# Substitutions in a minibinder against uvp1

The target is the resolvase/invertase-type recombinase catalytic domain of Escherichia coli protein uvp1.

Target sequence: MIIGYARKSTHLQDVTHQVDELTKAGCEQIYHEQISRGGSKRAKNGAPELENCLKALREGDTLVVWALDRLGGSLSQVITLLDDLKKRGITFIAIKDRIDTSAPVIGEIYTHLMAIFSNFERNRNIERTRSGLAAARARG

Starting minibinder: SLERISEAAQELLEASPEERYEKARKLSEAMIEFIEERARESGSSGYSRAEIESYKEAARNMSYFMVRELNAEQ

The predicted pose of the binder on its target:
Amino acid sequence: MIIGYARKSTHLQDVTHQVDELTKAGCEQIYHEQISRGGSKRAKNGAPELENCLKALREGDTLVVWALDRLGGSLSQVITLLDDLKKRGITFIAIKDRIDTSAPVIGEIYTHLMAIFSNFERNRNIERTRSGLAAARARG
Amino acid sequence: SLERISEAAQELLEASPEERYEKARKLSEAMIEFIEERARESGSSGYSRAEIESYKEAARNMSYFMVRELNAEQ
Repeated sequence: MIIGYARKSTHLQDVTHQVDELTKAGCEQIYHEQISRGGSKRAKNGAPELENCLKALREGDTLVVWALDRLGGSLSQVITLLDDLKKRGITFIAIKDRIDTSAPVIGEIYTHLMAIFSNFERNRNIERTRSGLAAARARG
Repeated sequence: SLERISEAAQELLEASPEERYEKARKLSEAMIEFIEERARESGSSGYSRAEIESYKEAARNMSYFMVRELNAEQ
């Protein structure tokens, strides 16, 4: 199944354009986040429609977004999400960014980058446990 | 090569804010070189010119996305 996810940003509010492009890409179901007022560049306590979207996805499905930045959240959160999709056998497409993890060359780069980022995040977590300083900053 | 991509990605993740754009360019270049190598290796059964340009665009977008998100975490 091909499932779309749409989210407006504080500077771009054309969800209609995203929905149109997701429909043209063959999305059979499209999840929308409702409002992003207040201008946060990170997901606020998660994105409930993104969570519903991820629960609906199954192995062999495809998740389509307009662009990577429509996922929201920190780089770490996006990488964790993308790594989970890969492990679950779910293809990821970002139309505007020309990203398609099923494409041979892009899939190789994508897989390799996920491994590098996962290792980097693991090392940061070890350092935070030893230091305690990183934990204080994370609460700040 | 993938090794150069690994080195450039690690350098970007470790970079100071002022170095990030330079490290992202290096990462983009490494990915583009890998794409060109795969295109040469595929020979006559290879990718169209449009596919290769699309892959290069994806590489640049991945790098710039990473810089934007790293900067936002400051």

All structures and binding outcomes here are computed by a structure prediction model, and none is measured experimentally.

Round 1. The binder substitutions L2K, A9L and S63A are predicted to improve binding over the starting design. In binder helix 1, A9 only grazes target L113 and I116, whereas L9 rests against both, plausibly burying more hydrophobic surface. K2 retains the backbone hydrogen bond to target H112, and position 63 has no lasting contact. Binder I5 and E14 also reach target H112 and F120, respectively. All three substitutions carry forward, their separate contributions unknown.

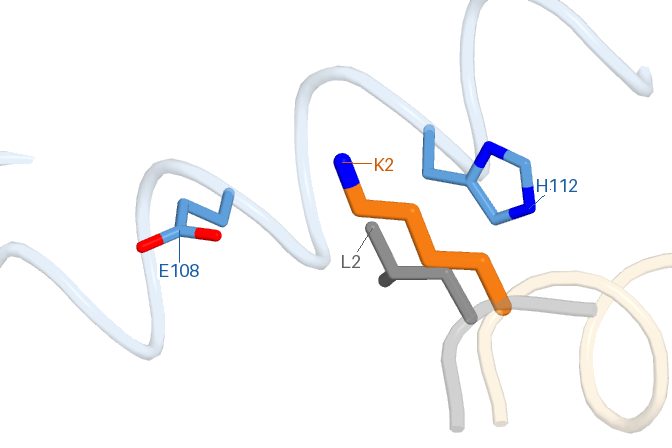
L2K beside target E108 and H112, with the old side chain gray, the new one orange and target residues blue. Throughout, dashed lines are the polar contacts of just the one model drawn; the discussion ignores those that don't recur across predictions.

Round 2. With Q10Y, M31L, S54N and M66P, predicted affinity rises slightly. Y10 lies against target I116, which glutamine only brushed, and hydrogen bonds to target N119. In helix 3, P66 touches target F117 as well as L75. Either added hydrophobic contact could help. L31, in helix 2, stays on target I109, and N54 remains at the fringe of target R98. This becomes the best design so far.

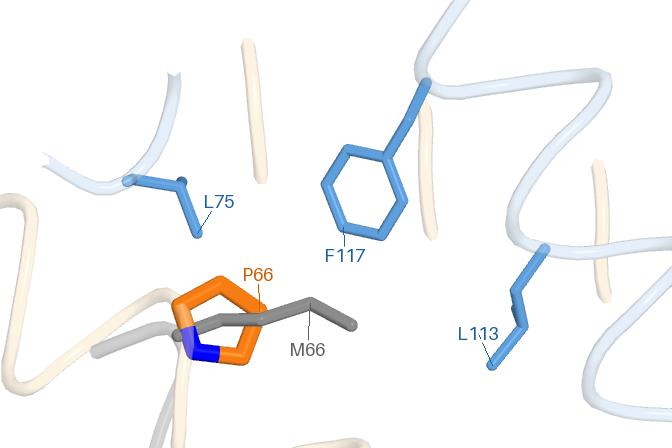
M66P with target L75, L113 and F117.

Round 3. E14T, A39V and N71E leave predicted affinity about the same. T14 skims target F120 much as the glutamate does in the best design so far, and positions 39 and 71 have no steady partner before or after. Binder Y10 slips off target I116 without evident cost. Nothing is kept.

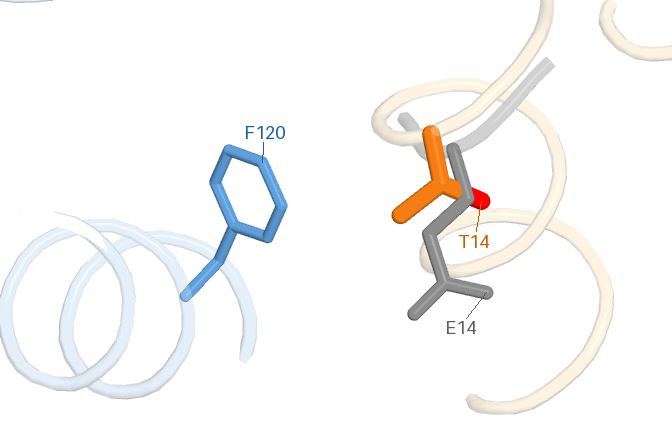
E14T next to target F120.

Round 4. The predicted effect of S6E, Y10R, Y55E and K56Y is strongly negative. The binder can no longer be placed confidently, so its new contacts are unknown. Previously, S6 and Y10 hydrogen bonded to target H112 and N119, while Y55 covered target A103, V105 and I106. A carboxylate would be costly to bury on that nonpolar patch, making Y55E one suspect. The set is discarded.

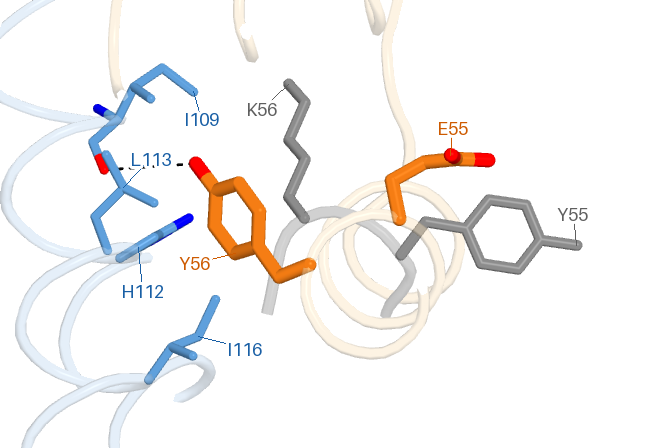
K56Y and Y55E with target I109, H112, L113 and I116, the old binder superimposed on the new pose.

Round 5. L9I, Y10S, E57W and M62I are predicted to impair binding. M62 spans target I99, I106, I109 and L113, but the shorter, branched I62 reaches only I99. S10 loses the hydrogen bond to target N119 and most contact with I116. These losses seem to outweigh a new hydrogen bond from W57 to the backbone of target K96. I9 keeps leucine's partners. None of the four is retained.

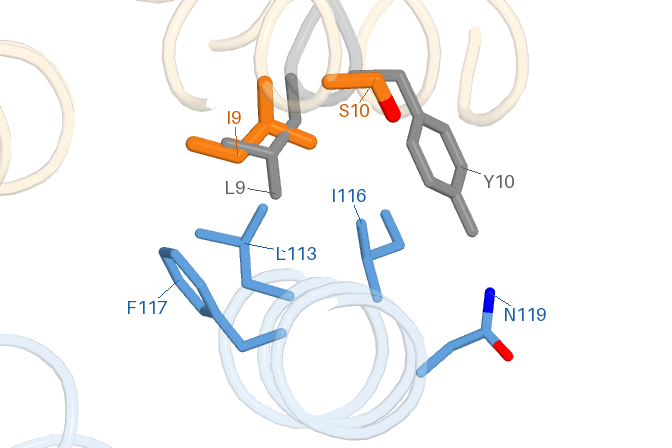
L9I and Y10S with target L113, I116, F117 and N119.

Round 6. A variant carrying K2N, L9Y, E69I and E73N is roughly level by the score. N2 gives up lysine's salt bridge to target E108, while the bulkier Y9 still fits against target L113, I116 and F117. I69 adds contact with target S74, and the hydrogen bond from binder position 73 moves from the backbone of target L75 to that of G73. Gains and losses may cancel, and the best design so far stands.

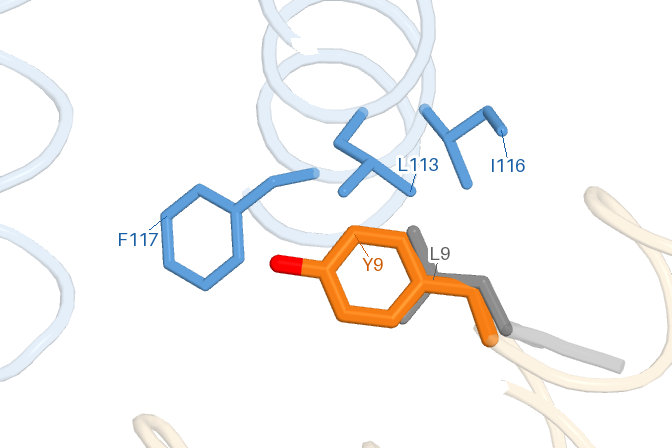
L9Y among target L113, I116 and F117.

Round 7. R20F, E29D, Y64F and E69Q have a neutral predicted effect. Only position 69 steadily touches the target: Q69 stays on target L75 and adds a hydrogen bond to the backbone of G73, plausibly because an amide can donate where a carboxylate cannot. Elsewhere, binder R68 gains a salt bridge with target D69, while binder I5 and S6 leave target H112. The variant is set aside.

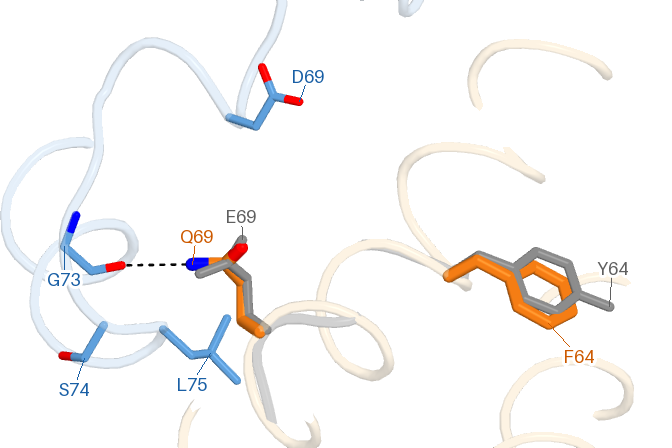
E69Q and Y64F with target D69, G73, S74 and L75.

Round 8. After I5Y, N54Q and P66K, predicted affinity falls sharply, and no reliable pose emerges. P66 had sat against target L75 and F117, a hydrophobic setting that probably suits a charged lysine poorly. The larger Y5 might also crowd target H112, which I5 touched. Neither explanation can be checked without a dependable structure, and all three are dropped.

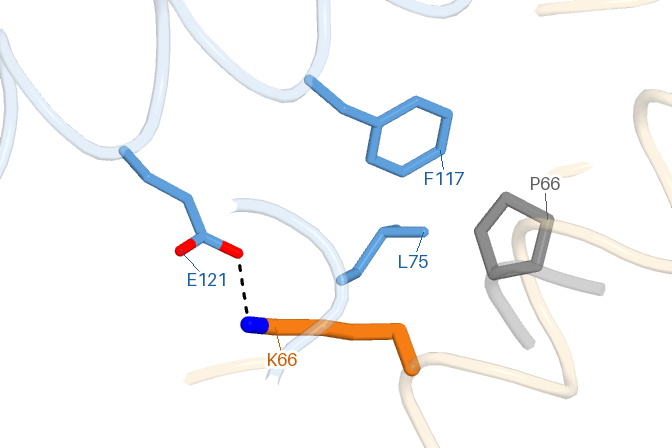
P66K with target L75, F117 and E121.

Round 9. The combination F34Y, R38Y, N61Y and F65W is far inferior by the score. Y38 cannot reproduce arginine's salt bridge to target E108, although Y34 hydrogen bonds to that residue. Y61 loses asparagine's hydrogen bond to the backbone of target D97. W65 trades target D69 and V78 for M114 and F117, and binder E73 ends up near the like-charged target E121. Lost polar pairs and added bulk may both contribute. The set is rejected.

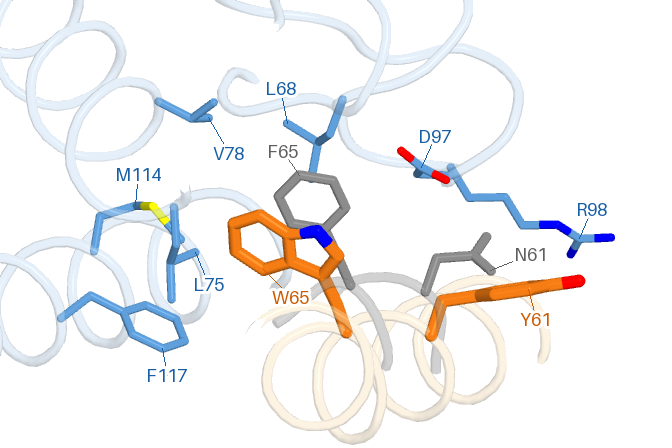
F65W and N61Y with target L68, L75, V78, D97, R98, M114 and F117.

Round 10. For Y10K, L31M and Y64F, the predicted effect is negative. K10 still lies along target I116 but lacks tyrosine's hydrogen bond to N119. M31 reaches target L113 in addition to I109, and F64 stays out of the interface. Binder K2 also loses its salt bridge to target E108, so the cost may be spread over several sites. Nothing carries forward.

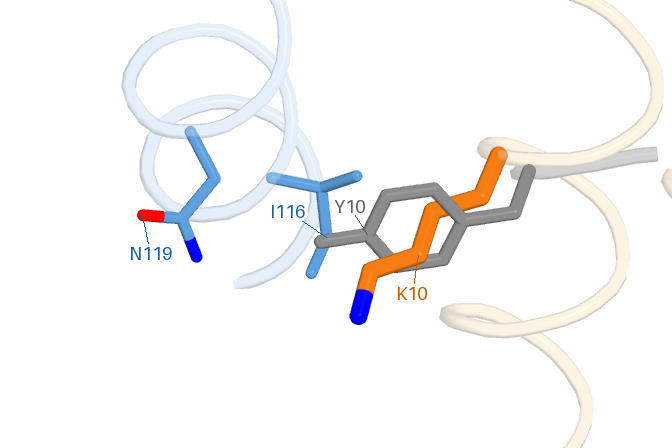
Y10K beside target I116 and N119.

Round 11. Predicted affinity falls with Y10Q, L31M and N71D. The first two restore starting residues: Q10 scarcely reaches target I116, and M31 touches target I109 and L113. D71 has no stable contact. The salt bridge from binder K2 to target E108 disappears again. The resemblance to round 10 points to positions 10 and 31 without separating them, and the variant is dropped.

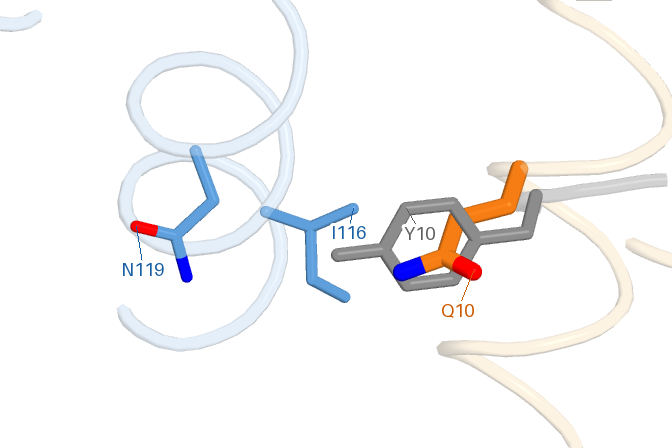
Y10Q beside target I116 and N119.

Round 12. K2R, L31M, P66M and E69M are predicted to impair binding slightly. R2 hydrogen bonds to target H112 but, despite its positive charge, does not pair with E108. M66 keeps target L75 and loses F117. M31 and M69 add target L113 and S74, respectively, apparently too little to compensate. The best design so far is unchanged.

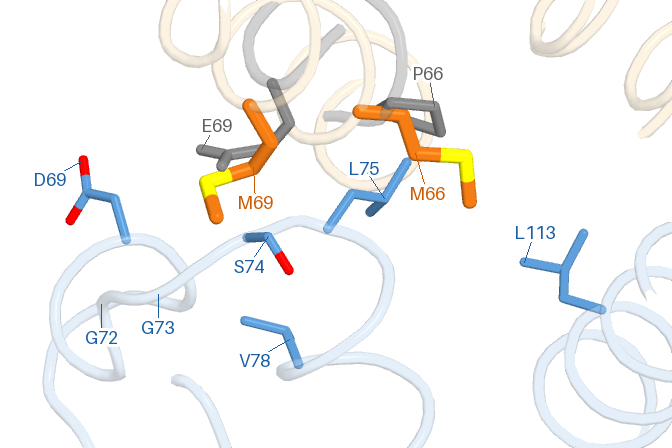
E69M and P66M with target D69, G72, G73, S74, L75, V78 and L113.

Round 13. With S6E, Y10R and E69M, predicted affinity hardly moves. E6 exchanges serine's hydrogen bond to target H112 for contact with I116, R10 finds no steady partner, and M69 spreads across target G73, S74 and L75. None is adopted. Because S6E and Y10R are tolerated here, the large drop in round 4 more likely involves Y55E or K56Y.

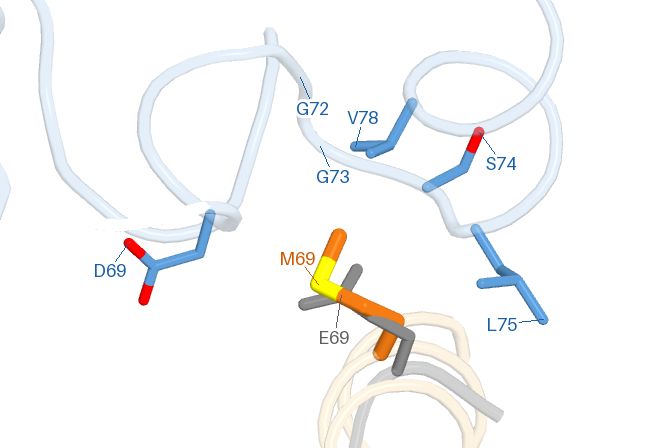
E69M with target D69, G72, G73, S74, L75 and V78.

Round 14. R20F, S44P and E69M make no appreciable difference by the score. F20 in helix 2 and P44 in a loop form no lasting target contacts, like the residues they replace. M69 again covers target G73, S74 and L75, where glutamate touched only L75. Wider coverage of this stretch seems to offer little, and the substitutions are not kept.

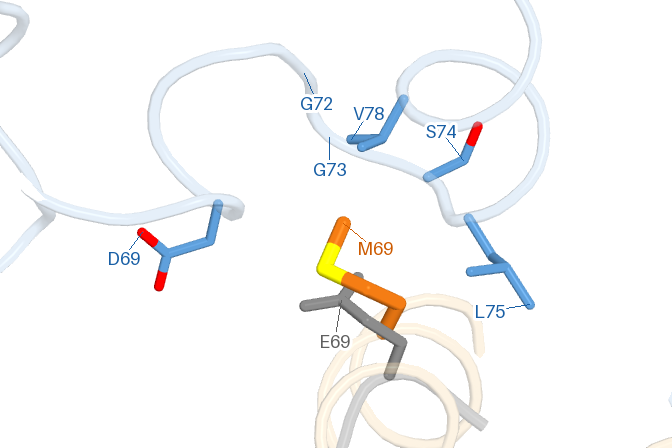
E69M and the target stretch from G72 to L75, along with D69 and V78.

Round 15. The design with S6E, Y55M and E69Q is slightly superior by the score. E6 leaves target H112 for I116. M55 gives up target A103 but keeps a nonpolar side chain on V105 and I106, and Q69 again hydrogen bonds to the backbone of target G73. S6E and E69Q each appeared in a neutral round, so the gain could come from Y55M or from the combination. All three enter the best design so far.

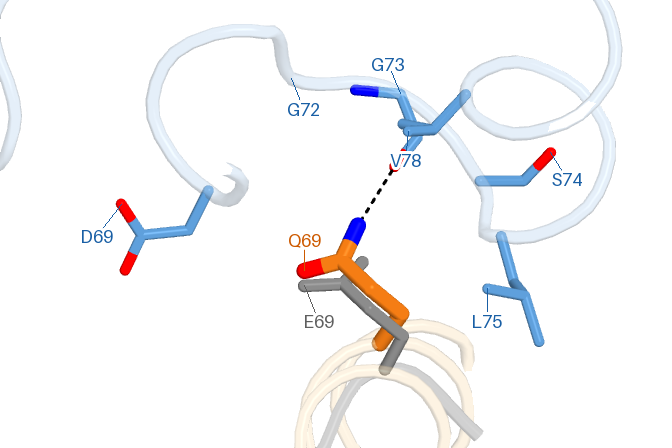
E69Q with target D69, G72, G73, S74, L75 and V78.

Round 16. Introducing K2Y, L9M, A58F and N61R leaves predicted binding essentially unchanged. F58 extends alanine's contacts to target I99, I109 and Y110, but binder M62 loses target I106 and I109. R61 hydrogen bonds to the backbone of target K96 instead of D97, bringing positive charge near target K96 and R98. That repulsion may offset any packing gain. Y2 replaces the salt bridge to target E108 with a hydrogen bond, and M9 swaps target L113 for F117. Nothing is adopted.

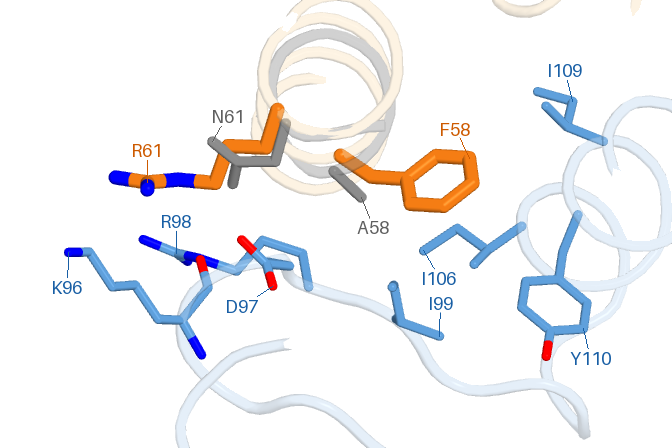
A58F and N61R with target K96, D97, R98, I99, I106, I109 and Y110.

Round 17. The predicted effect of Y10K, L31M and F34L is negligible. K10 only brushes target I116, where tyrosine covered I116 and F120. M31 and L34 both hold on to target I109, but the former loses target L113 and the latter V105 and E108. The contacts do not explain why these losses cost so little. The best design so far stays.

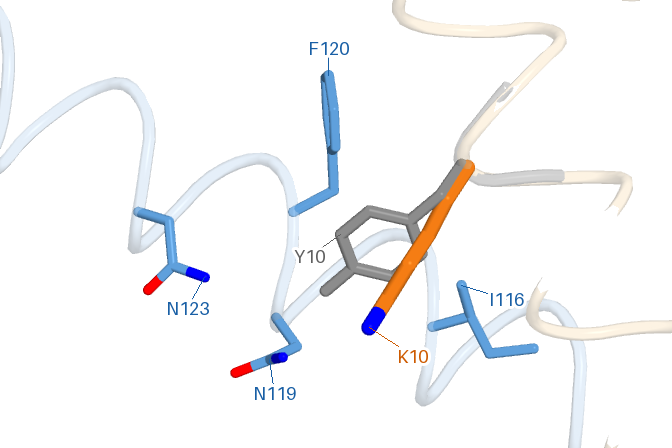
Y10K with target I116, N119, F120 and N123.

Round 18. Together, K2L, Y10K, M55L and P66M are predicted to impair binding. L2 still touches target H112 but loses the hydrogen bond there and the salt bridge to E108. K10 makes only glancing contact with target N119 and F120. L55 and M66 keep their predecessors' partners, which suggests that the cost lies in a looser helix 1. The set is discarded.

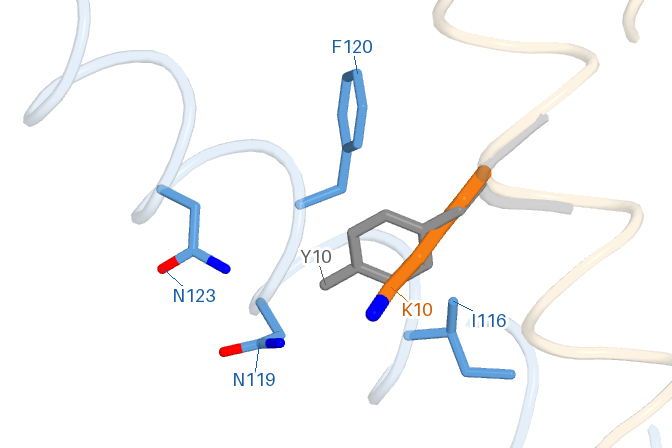
Y10K alongside target I116, N119, F120 and N123.

Round 19. Predicted affinity holds about steady with Y10R, E14T, K23R and S42A. R10 loses target I116 but stays against F120, perhaps because arginine's long chain and flat end suit an aromatic neighbor. T14 also keeps target F120, while positions 23 and 42 remain outside the interface. These substitutions are not carried forward.

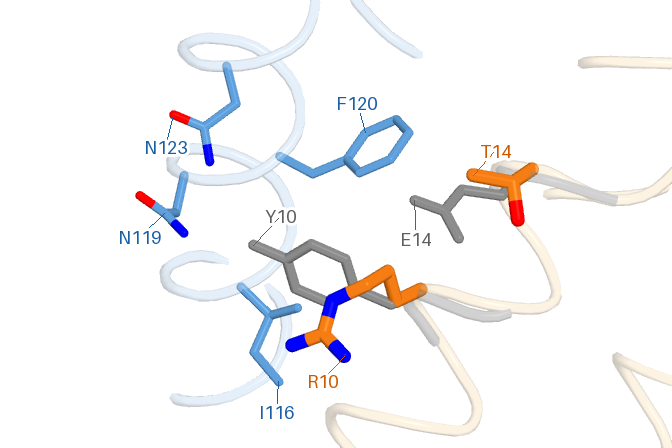
Y10R and E14T with target I116, N119, F120 and N123.

The best design overall comes from round 15 and is far superior to the start by the score, with a confidently predicted interface. It carries L2K, S6E, A9L, Q10Y, M31L, S54N, Y55M, S63A, M66P and E69Q.

Final sequence: SKERIEEALYELLEASPEERYEKARKLSEALIEFIEERARESGSSGYSRAEIENMKEAARNMAYFPVRQLNAEQ

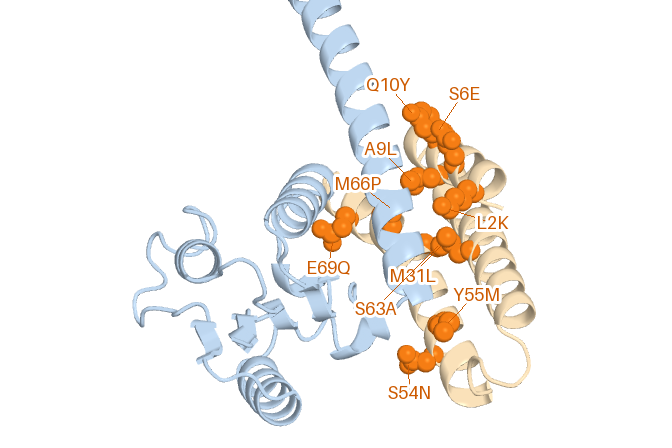
The final complex, with the target pale blue, the binder pale orange and side chains that differ from the start as orange spheres.

The predictions favor a broad hydrophobic face built from all three binder helices, though every preference is inferred from grouped substitutions. In helix 1, they favor a sizable hydrophobic residue at position 9 for target L113 and I116, with binder L13 on target F117 and F120. Tyrosine at position 10 covers target I116 and F120, although arginine or lysine is tolerated in some combinations. Binder L31, F34, M55 and the long, flexible M62 cover the target patch formed by I99, V105, I106, I109 and L113. Binder F65, P66 and L70 gather around target L75.

Around that face, the predictions favor matched polar groups: binder K2 and R38 for target E108, and the amides N61 and Q69 for the backbones of target D97 and G73. Changes away from the interface show no clear benefit. The substitutions to be most wary of come from the sets with the largest predicted losses: charge at binder positions 55 or 66, and aromatic replacements at 38 and 61 combined with larger rings at 34 and 65. Shortening the side chains at positions 10 and 62 together also looks unfavorable.